# Reshaping a minibinder for Peroxiredoxin-6

The starting design is a 64-residue minibinder that lays two helices against a helix and neighbouring loops of its target, Peroxiredoxin-6.

Target sequence: MPGGLLLGDVAPNFEANTTVGRIRFHDFLGDSWGILFSHPRDFTPVCTTELGRAAKLAPEFAKRNVKLIALSIDSVEDHLAWSKDINAYNCEEPTEKLPFPIIDDRNRELAILLGMLDPAEKDEKGMPVTARVVFVFGPDKKLKLSILYPATTGRNFDEILRVVISLQLTAEKRVATPVDWKDGDSVMVLPTIPEEEAKKLFPKGVFTKELPSGKKYLRYTPQP

Starting binder: GSEEDEDEDWLNRWIRYIEENVEAARRKAERSGDEEDEEELEDWQAILRPLLQFRERRERRRRQ

Predicted complex (target, then binder):
């Protein structure tokens, strides 16, 4: 259970040192969606593959007005040096540049505030490190989704992209995405929308699944 | 009942764990006088501060 940050909470407007200098979080986000994601330690194999994939997908996030920012307990100096390994992993020039900043949370202040510490994981000195957390914030600075993984489970950044697309779609249209939804699939009409209103909102059609209860809540429409 | 005792709790467990390590690091630095051991003590202390601050904020919210 993540401590400190629940769905709908406004993200704290913290300041942090990063690989691109000191930032204030709300200023960094601006009018964009934002993804803050933590990793346990620089210069480790799972973390390297994860940030490599995040870097490869950064253009997909950018074109959807989503800013990425990472966090660990390592120093800015370590982050910059480690970026060379991440870029080499991606078969890119091994520079210190990534398409997103990485926060230095050496004193665990942000990890504690945001509930990112992993109680099962410590560094070689016994000091706490961060879990694999993903926070998705909307343009209103509110938490829309969080994912919490243990250190031994690498995250699927294609899934992170999928859920952001769903969040953006459902924020703009009065729909919900069903189980196993992929971008382009049909979506669900919210059960609170009466049929006459639904016909106006969804001119491509509303298709109601017959159910044993006789209730007509299971309604689909082509993605708007 | 006993659920209140079991709800003692990730934050307090972290605080106790960090406090124990601060004390161990303090004793080590006092014995050695080594700059490296003093830096380690400072690192542990830096982690303890935000934990204690978070607990204080949580307690204020619970009173409201």
């Amino acid at each position: 259970m993540p401590g400190g940050l629940l769905l709908g909470d406004v993200a704290p407007n913290f300041e942090a040192n990063t690989t691109v200098g000191r930032i204030r979080f709300h200023d960094f986000l601006g009018d964009s969606w934002g993804i803050l994601f933590s990793h346990p330690r620089d210069f480790t194999p799972v973390c390297t593959t994860e940030l490599g994939r995040a870097a490869k997908l950064a253009p997909e996030f950018a074109k959807r007005n989503v800013k990425l920012i990472a966090l660990s307990i390592d120093s800015v100096e370590d982050h910059l040096a480690w970026s060379k390994d991440i870029n080499a992993y991606n078969c890119e020039e091994p520079t210190e540049k990534l398409p997103f900043p990485i926060i230095d949370d050496r004193n665990r202040e942000l990890a504690i505030l945001l509930g990112m510490l992993d109680p099962a994981e410590k560094d070689e000195k016994g000091m706490p490190v961060t879990a694999r957390v993903v926070f998705v914030f909307g343009p209103d600075k509110k938490l829309k989704l969080s994912i919490l993984y243990p250190a031994t489970t690498g995250r699927n950044f294609d899934e992170i992209l999928r859920v952001v697309i769903s969040l953006q779609l459902t924020a703009e249209k009065r729909v919900a995405t069903p189980v196993d939804w992929k971008d382009g699939d049909s979506v669900m009409v919210l059960p609170t929308i009466p049929e006459e209103e639904a016909k106006k909102l969804f001119p491509k059609g509303v298709f109601t699944k017959e159910l044993p209860s006789g209730k007509k809540y299971l309604r689909y429409t082509p993605q708007p | 009942g006993s659920e209140e005792d079991e709800d003692e709790d990730w934050l307090n467990r972290w605080i106790r764990y960090i406090e124990e390590n601060v004390e161990a690091a303090r004793r080590k630095a006092e014995r050695s006088g080594d700059e490296e051991d003093e830096e380690e003590l400072e690192d542990w202390q830096a982690i303890l501060r935000p934990l204690l601050q978070f607990r204080e904020r949580r307690e204020r919210r619970r009173r409201q």

On the binder's first helix, Trp14, Tyr17 and Ile18 meet the target loop spanning Pro119 to Pro128. On its second, Asp43, Trp44 and Ile47 gather around target Met127, while Pro50, Leu51 and Phe54 cover target Ile112.

All structures and outcomes here are computed predictions, not laboratory measurements. Every replacement is in the binder, and each mutant is compared with the parent sequence, meaning the best design so far.

## Mutant 1

If we change tyrosine 17 to methionine, isoleucine 18 to phenylalanine, alanine 46 to lysine and phenylalanine 54 to leucine, do we lose affinity?

Result: Yes, predicted affinity falls sharply. No reliable pose emerges, but methionine cannot reproduce Tyr17's hydrogen bond to the backbone of target Gly126, one plausible cost.

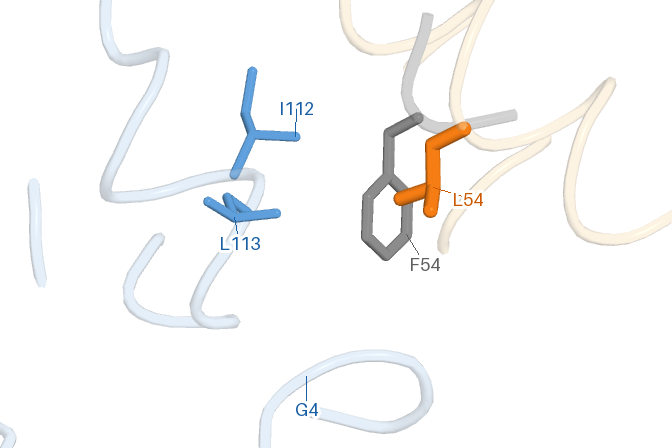
Phenylalanine 54 (old side chain, gray) to leucine (new, orange), beside target Gly4, Ile112 and Leu113 (blue). Throughout, dashed lines are the polar contacts of just the one model drawn; the text counts only contacts that most of the models share.

## Mutant 2

Would changing tyrosine 17 to glutamate, isoleucine 18 to threonine, aspartate 43 to glutamate and leucine 51 to tyrosine tighten or loosen the grip?

Result: Loosen it greatly, in the prediction. The binder's placement becomes uncertain. More polar side chains may poorly suit nonpolar target Pro128 and Ile112, where Ile18 and Leu51 sit in the parent.

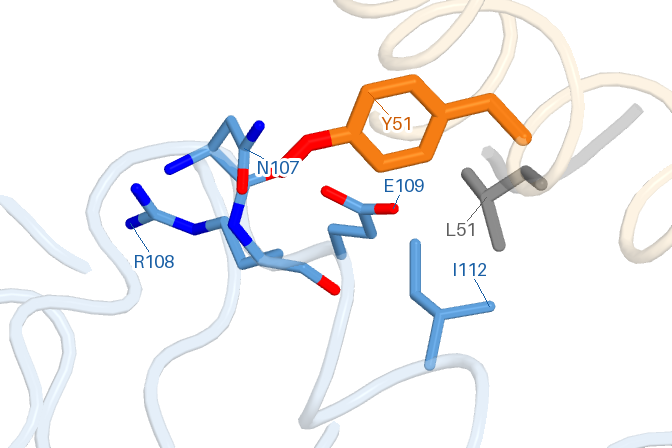
Leucine 51 to tyrosine, near target Glu109 and Ile112.

## Mutant 3

Does binding rise after changing glutamate 8 to aspartate, aspartate 9 to arginine, tryptophan 14 to methionine and tyrosine 17 to glutamate?

Result: No, predicted binding falls, with no dependable pose. Binder positions 8 and 9 have no steady contacts to lose, so suspicion rests on removing both aromatic rings beside target Lys122.

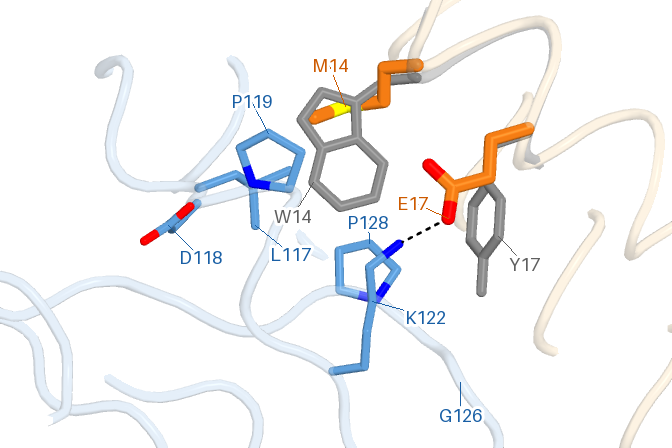
Tryptophan 14 to methionine and tyrosine 17 to glutamate, near target Pro119, Lys122, Gly126 and Pro128.

## Mutant 4

If we change isoleucine 18 to leucine and arginine 57 to glutamine, do we lose affinity?

Result: Yes, modelled affinity falls. In the parent, Ile18 rests on target Pro128, while Arg57 only grazes target Leu113. Isoleucine's branching may matter, but without a trustworthy pose the cause stays open.

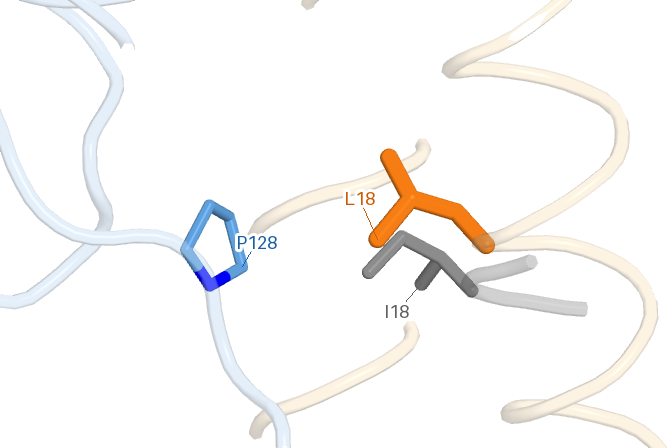
Isoleucine 18 to leucine, beside target Pro128.

## Mutant 5

Would changing aspartate 43 to glutamine, tryptophan 44 to phenylalanine, isoleucine 47 to asparagine and phenylalanine 54 to leucine tighten or loosen the grip?

Result: The predicted grip loosens greatly, and the binder finds no clear seat. A smaller ring at 44 and a polar amide at 47 probably strip hydrophobic cover from target Met127.

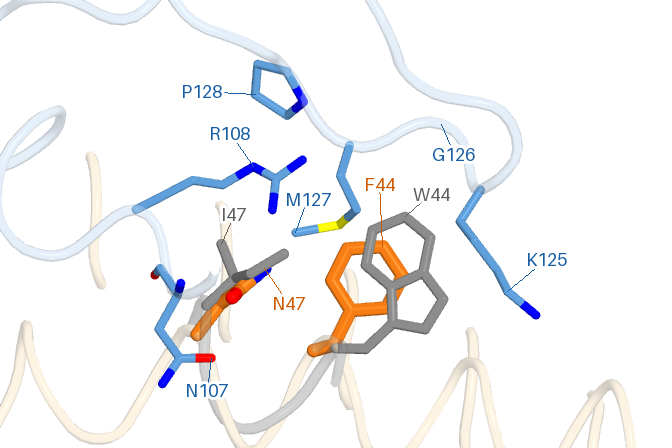
Isoleucine 47 to asparagine and tryptophan 44 to phenylalanine, around target Gly126, Met127 and Pro128.

## Mutant 6

Does binding rise after changing aspartate 43 to glutamate and phenylalanine 54 to arginine?

Result: No, computed binding stays about flat. The longer Glu43 moves its salt bridge from target Arg106 to Lys125. Arg54 hydrogen-bonds to the target backbone at Ile112 and Leu113, perhaps compensating for the lost ring. Neither replacement is kept.

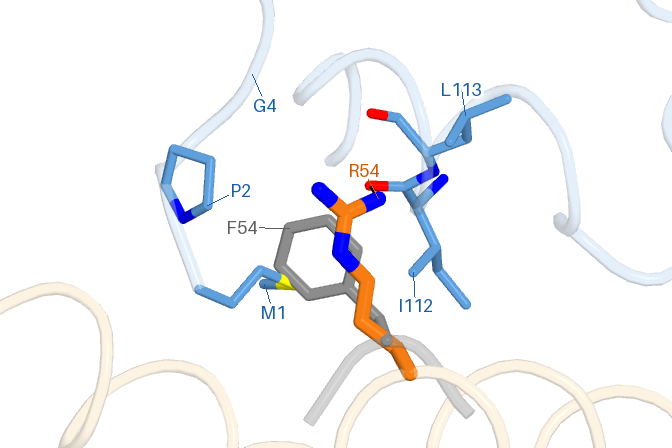
Phenylalanine 54 to arginine, beside target Ile112 and Leu113.

## Mutant 7

If we change glutamate 40 to glutamine, alanine 46 to serine, isoleucine 47 to methionine and phenylalanine 54 to glutamine, do we lose affinity?

Result: Yes, expected affinity falls, leaving the pose unresolved. Flexible methionine may fit target Arg108, Met127 and Pro128 less snugly than Ile47, and Gln54 offers less surface than phenylalanine.

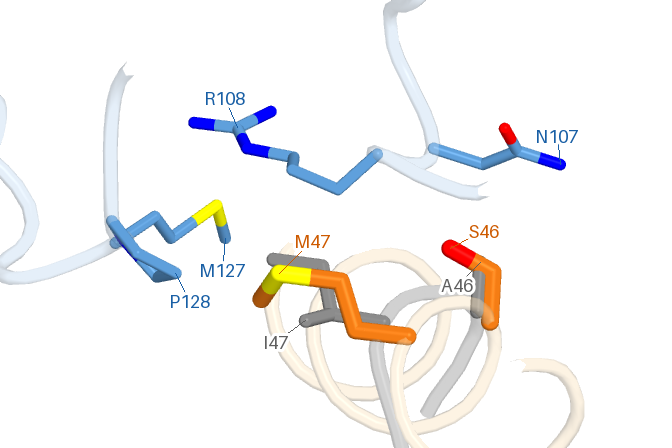
Isoleucine 47 to methionine and alanine 46 to serine, near target Asn107, Arg108, Met127 and Pro128.

## Mutant 8

Would changing aspartate 43 to glutamine and proline 50 to alanine tighten or loosen the grip?

Result: Tighten it greatly, in the prediction, and this becomes the parent sequence. Gln43 trades a salt bridge with target Arg106 for a hydrogen bond to its backbone, while Ala50 still touches target Ile112. Binder Trp10 gains target Met1 and Pro2, though some packing elsewhere fades. Proline lacks the backbone NH that helices use for hydrogen bonding, so alanine may steady the second helix, but neither replacement is tested alone.

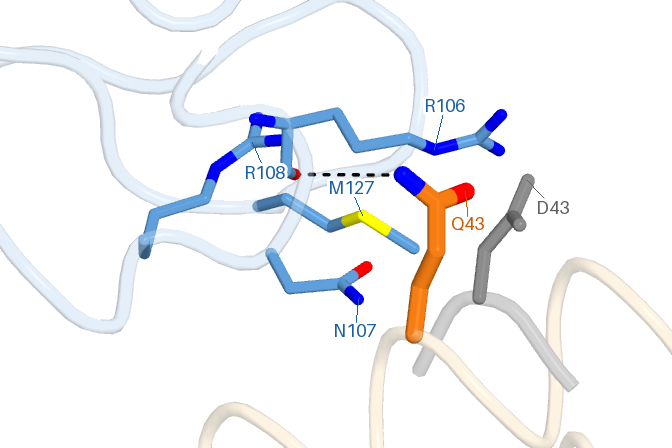
Aspartate 43 to glutamine, near target Arg106 and Met127.

## Mutant 9

Does binding rise after changing isoleucine 18 to glutamine and leucine 51 to lysine?

Result: No, predicted binding falls steeply, with no convincing pose. Ile18 only brushes target Pro128 in this parent, so the larger cost may be putting a charge where Leu51 meets hydrophobic target Ile112.

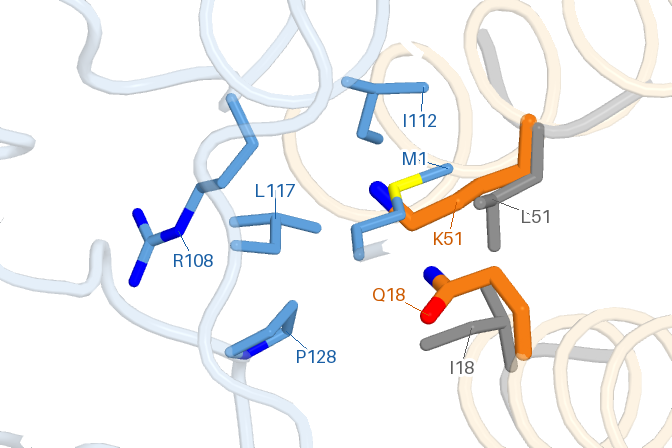
Leucine 51 to lysine and isoleucine 18 to glutamine, laid onto the parent's pose near target Ile112 and Pro128.

## Mutant 10

If we change tyrosine 17 to phenylalanine and isoleucine 18 to leucine, do we lose affinity?

Result: Yes, computed affinity drops sharply. Lacking the hydroxyl, Phe17 loses the hydrogen bond to target Gly126 and only skims Lys122. Leu18 makes no steady contact, and binder Trp14 leaves target Leu117. The hydroxyl may anchor this region, although Leu18, shared with mutant 4, could also be responsible.

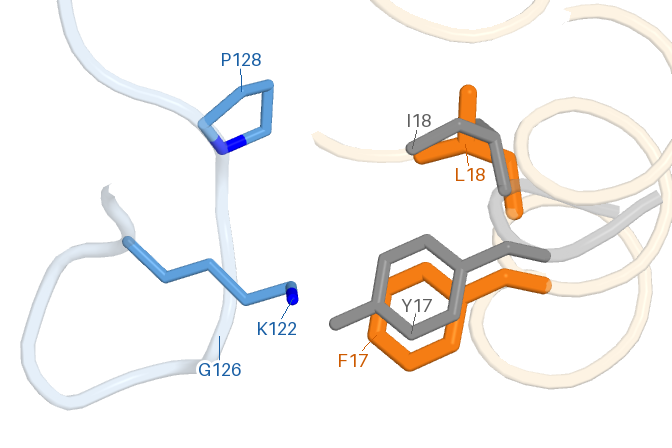
Tyrosine 17 to phenylalanine and isoleucine 18 to leucine, near target Lys122, Gly126 and Pro128.

## Mutant 11

Would changing glutamate 3 to tyrosine, aspartate 7 to valine, glutamate 8 to aspartate and alanine 46 to aspartate tighten or loosen the grip?

Result: The modelled grip tightens, and this becomes the parent sequence. Tyr3 lies against target Gly4 and Leu5 and hydrogen-bonds to the backbone of target Leu113, a residue Val7 also touches. Asp8 stays unengaged, and Asp46 eases off target Asn107.

The pose shifts, bringing binder Leu11 onto target Ile112 but costing Gln43 its hydrogen bond. The gain plausibly comes from replacing two idle acids with side chains suited to nonpolar surface.

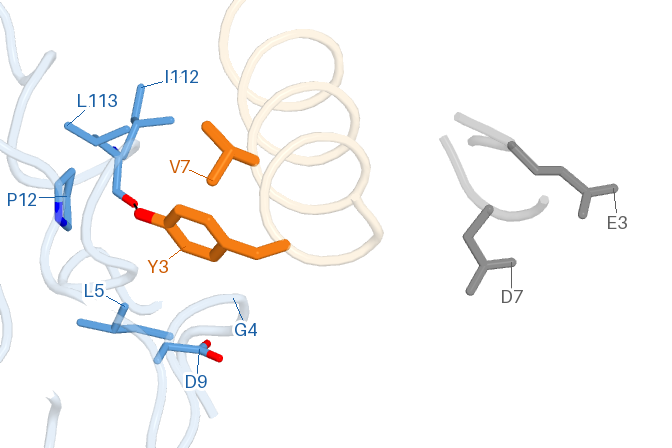
Glutamate 3 to tyrosine and aspartate 7 to valine, near target Gly4, Leu5 and Leu113, with the old binder laid onto the new pose.

## Mutant 12

Does binding rise after changing tryptophan 14 to valine, glutamine 43 to tyrosine, tryptophan 44 to serine and isoleucine 47 to aspartate?

Result: No, predicted binding falls heavily, and the binder cannot be placed reliably. In the parent, Trp14 spans target Ile112, Leu117, Pro119, Lys122 and Pro128, while Trp44 covers target Gly126 and Met127. Valine and serine are probably too small to substitute.

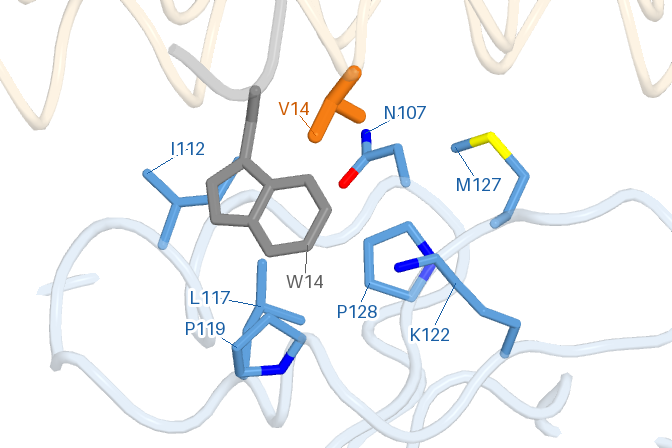
Tryptophan 14 to valine, among target Ile112, Leu117, Pro119, Lys122 and Pro128.

## Mutant 13

If we change leucine 51 to tyrosine and phenylalanine 54 to lysine, do we lose affinity?

Result: Yes, modelled affinity falls sharply. Tyr51 reaches target Leu117, and Lys54 hydrogen-bonds to the target backbone at Gly3, Ile112 and Leu113. However, the pose shifts and binder Tyr3 loses its hold, suggesting that the new contacts displace more valuable ones.

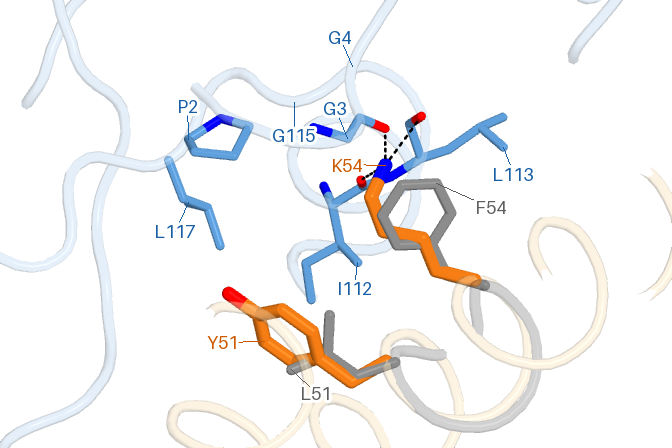
Phenylalanine 54 to lysine and leucine 51 to tyrosine, near target Gly3, Ile112 and Leu117, with the old binder laid onto the new pose.

## Mutant 14

Would changing leucine 11 to valine and isoleucine 47 to leucine tighten or loosen the grip?

Result: Likely neither, by the prediction. The shorter Val11 nearly loses target Ile112, while Leu47 settles against target Asn107, Arg108 and Met127. Some other packing slips, and gains and losses appear to cancel. The parent sequence stays.

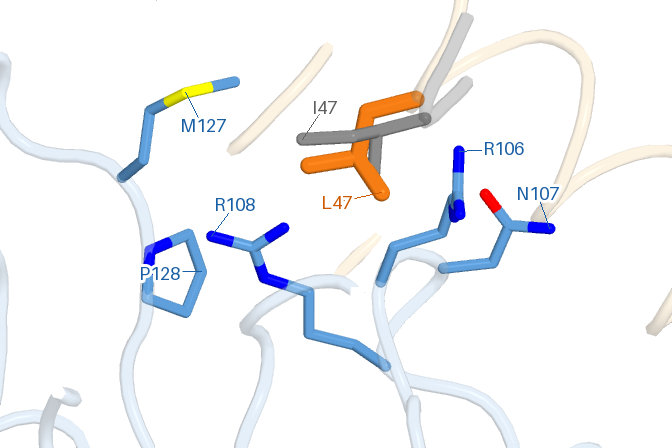
Isoleucine 47 to leucine, beside target Asn107, Arg108 and Met127.

## Mutant 15

Does binding rise after changing valine 7 to tyrosine, glutamate 40 to histidine, tryptophan 44 to glutamine and arginine 57 to tyrosine?

Result: No, expected binding falls greatly, with no settled pose. Losing Trp44's ring and Arg57's salt bridge to target Glu109 could both hurt, and Tyr7 may crowd target Leu113.

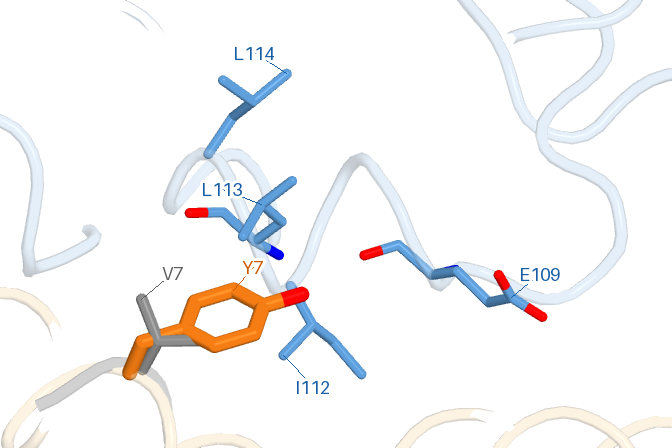
Valine 7 to tyrosine, laid onto the parent's pose near target Ile112 and Leu113.

## Mutant 16

If we change tyrosine 3 to lysine and leucine 51 to phenylalanine, do we lose affinity?

Result: Yes, predicted affinity falls. Lys3 keeps none of tyrosine's contacts, while the bulkier Phe51 reaches target Leu117. As the pose shifts, binder Glu6, Val7 and Trp10 lose packing, apparently outweighing gains along the second helix.

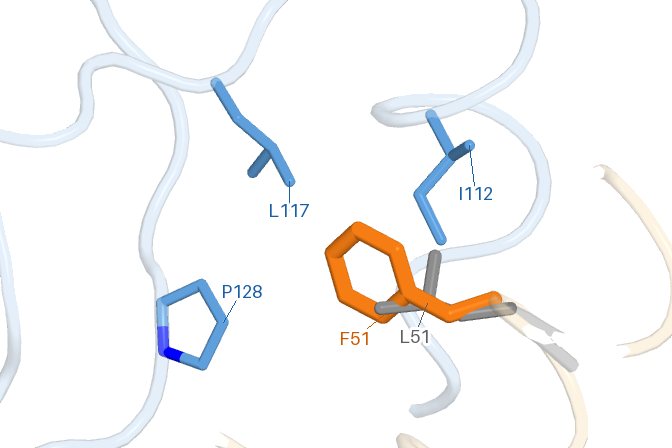
Leucine 51 to phenylalanine, near target Ile112 and Leu117, with the old binder laid onto the new pose.

## What this target wants

The best design is mutant 11, which also carries both replacements from mutant 8. It has a confidently modelled interface and is predicted to bind far better than the start.

Final binder: GSYEDEVDDWLNRWIRYIEENVEAARRKAERSGDEEDEEELEQWQDILRALLQFRERRERRRRQ

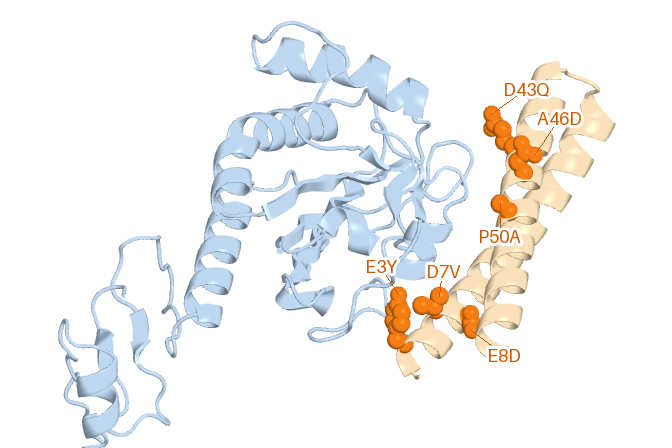
The final complex, with the target pale blue, the binder pale orange and side chains that differ from the start as orange spheres.

Replacements always come in groups here, so preferences at single positions are inferences. Against the target loop from Leu117 to Pro128, the predictions favor large aromatics at binder positions 14 and 44, a hydrogen-bonding tyrosine at 17 and isoleucine at 18. Against target Ile112, they favor leucine at binder position 51 over a ring or a charge.

They also favor helix-friendly Ala50 paired with Gln43, and a first helix whose Tyr3 and Val7 extend the interface over target Gly4, Leu5 and Leu113. Binder Arg57 complements target Glu109 with a salt bridge.

They disfavor shrinking Trp14 or Trp44, making positions 18 or 47 polar, and gaining contacts on the second helix at the expense of the first.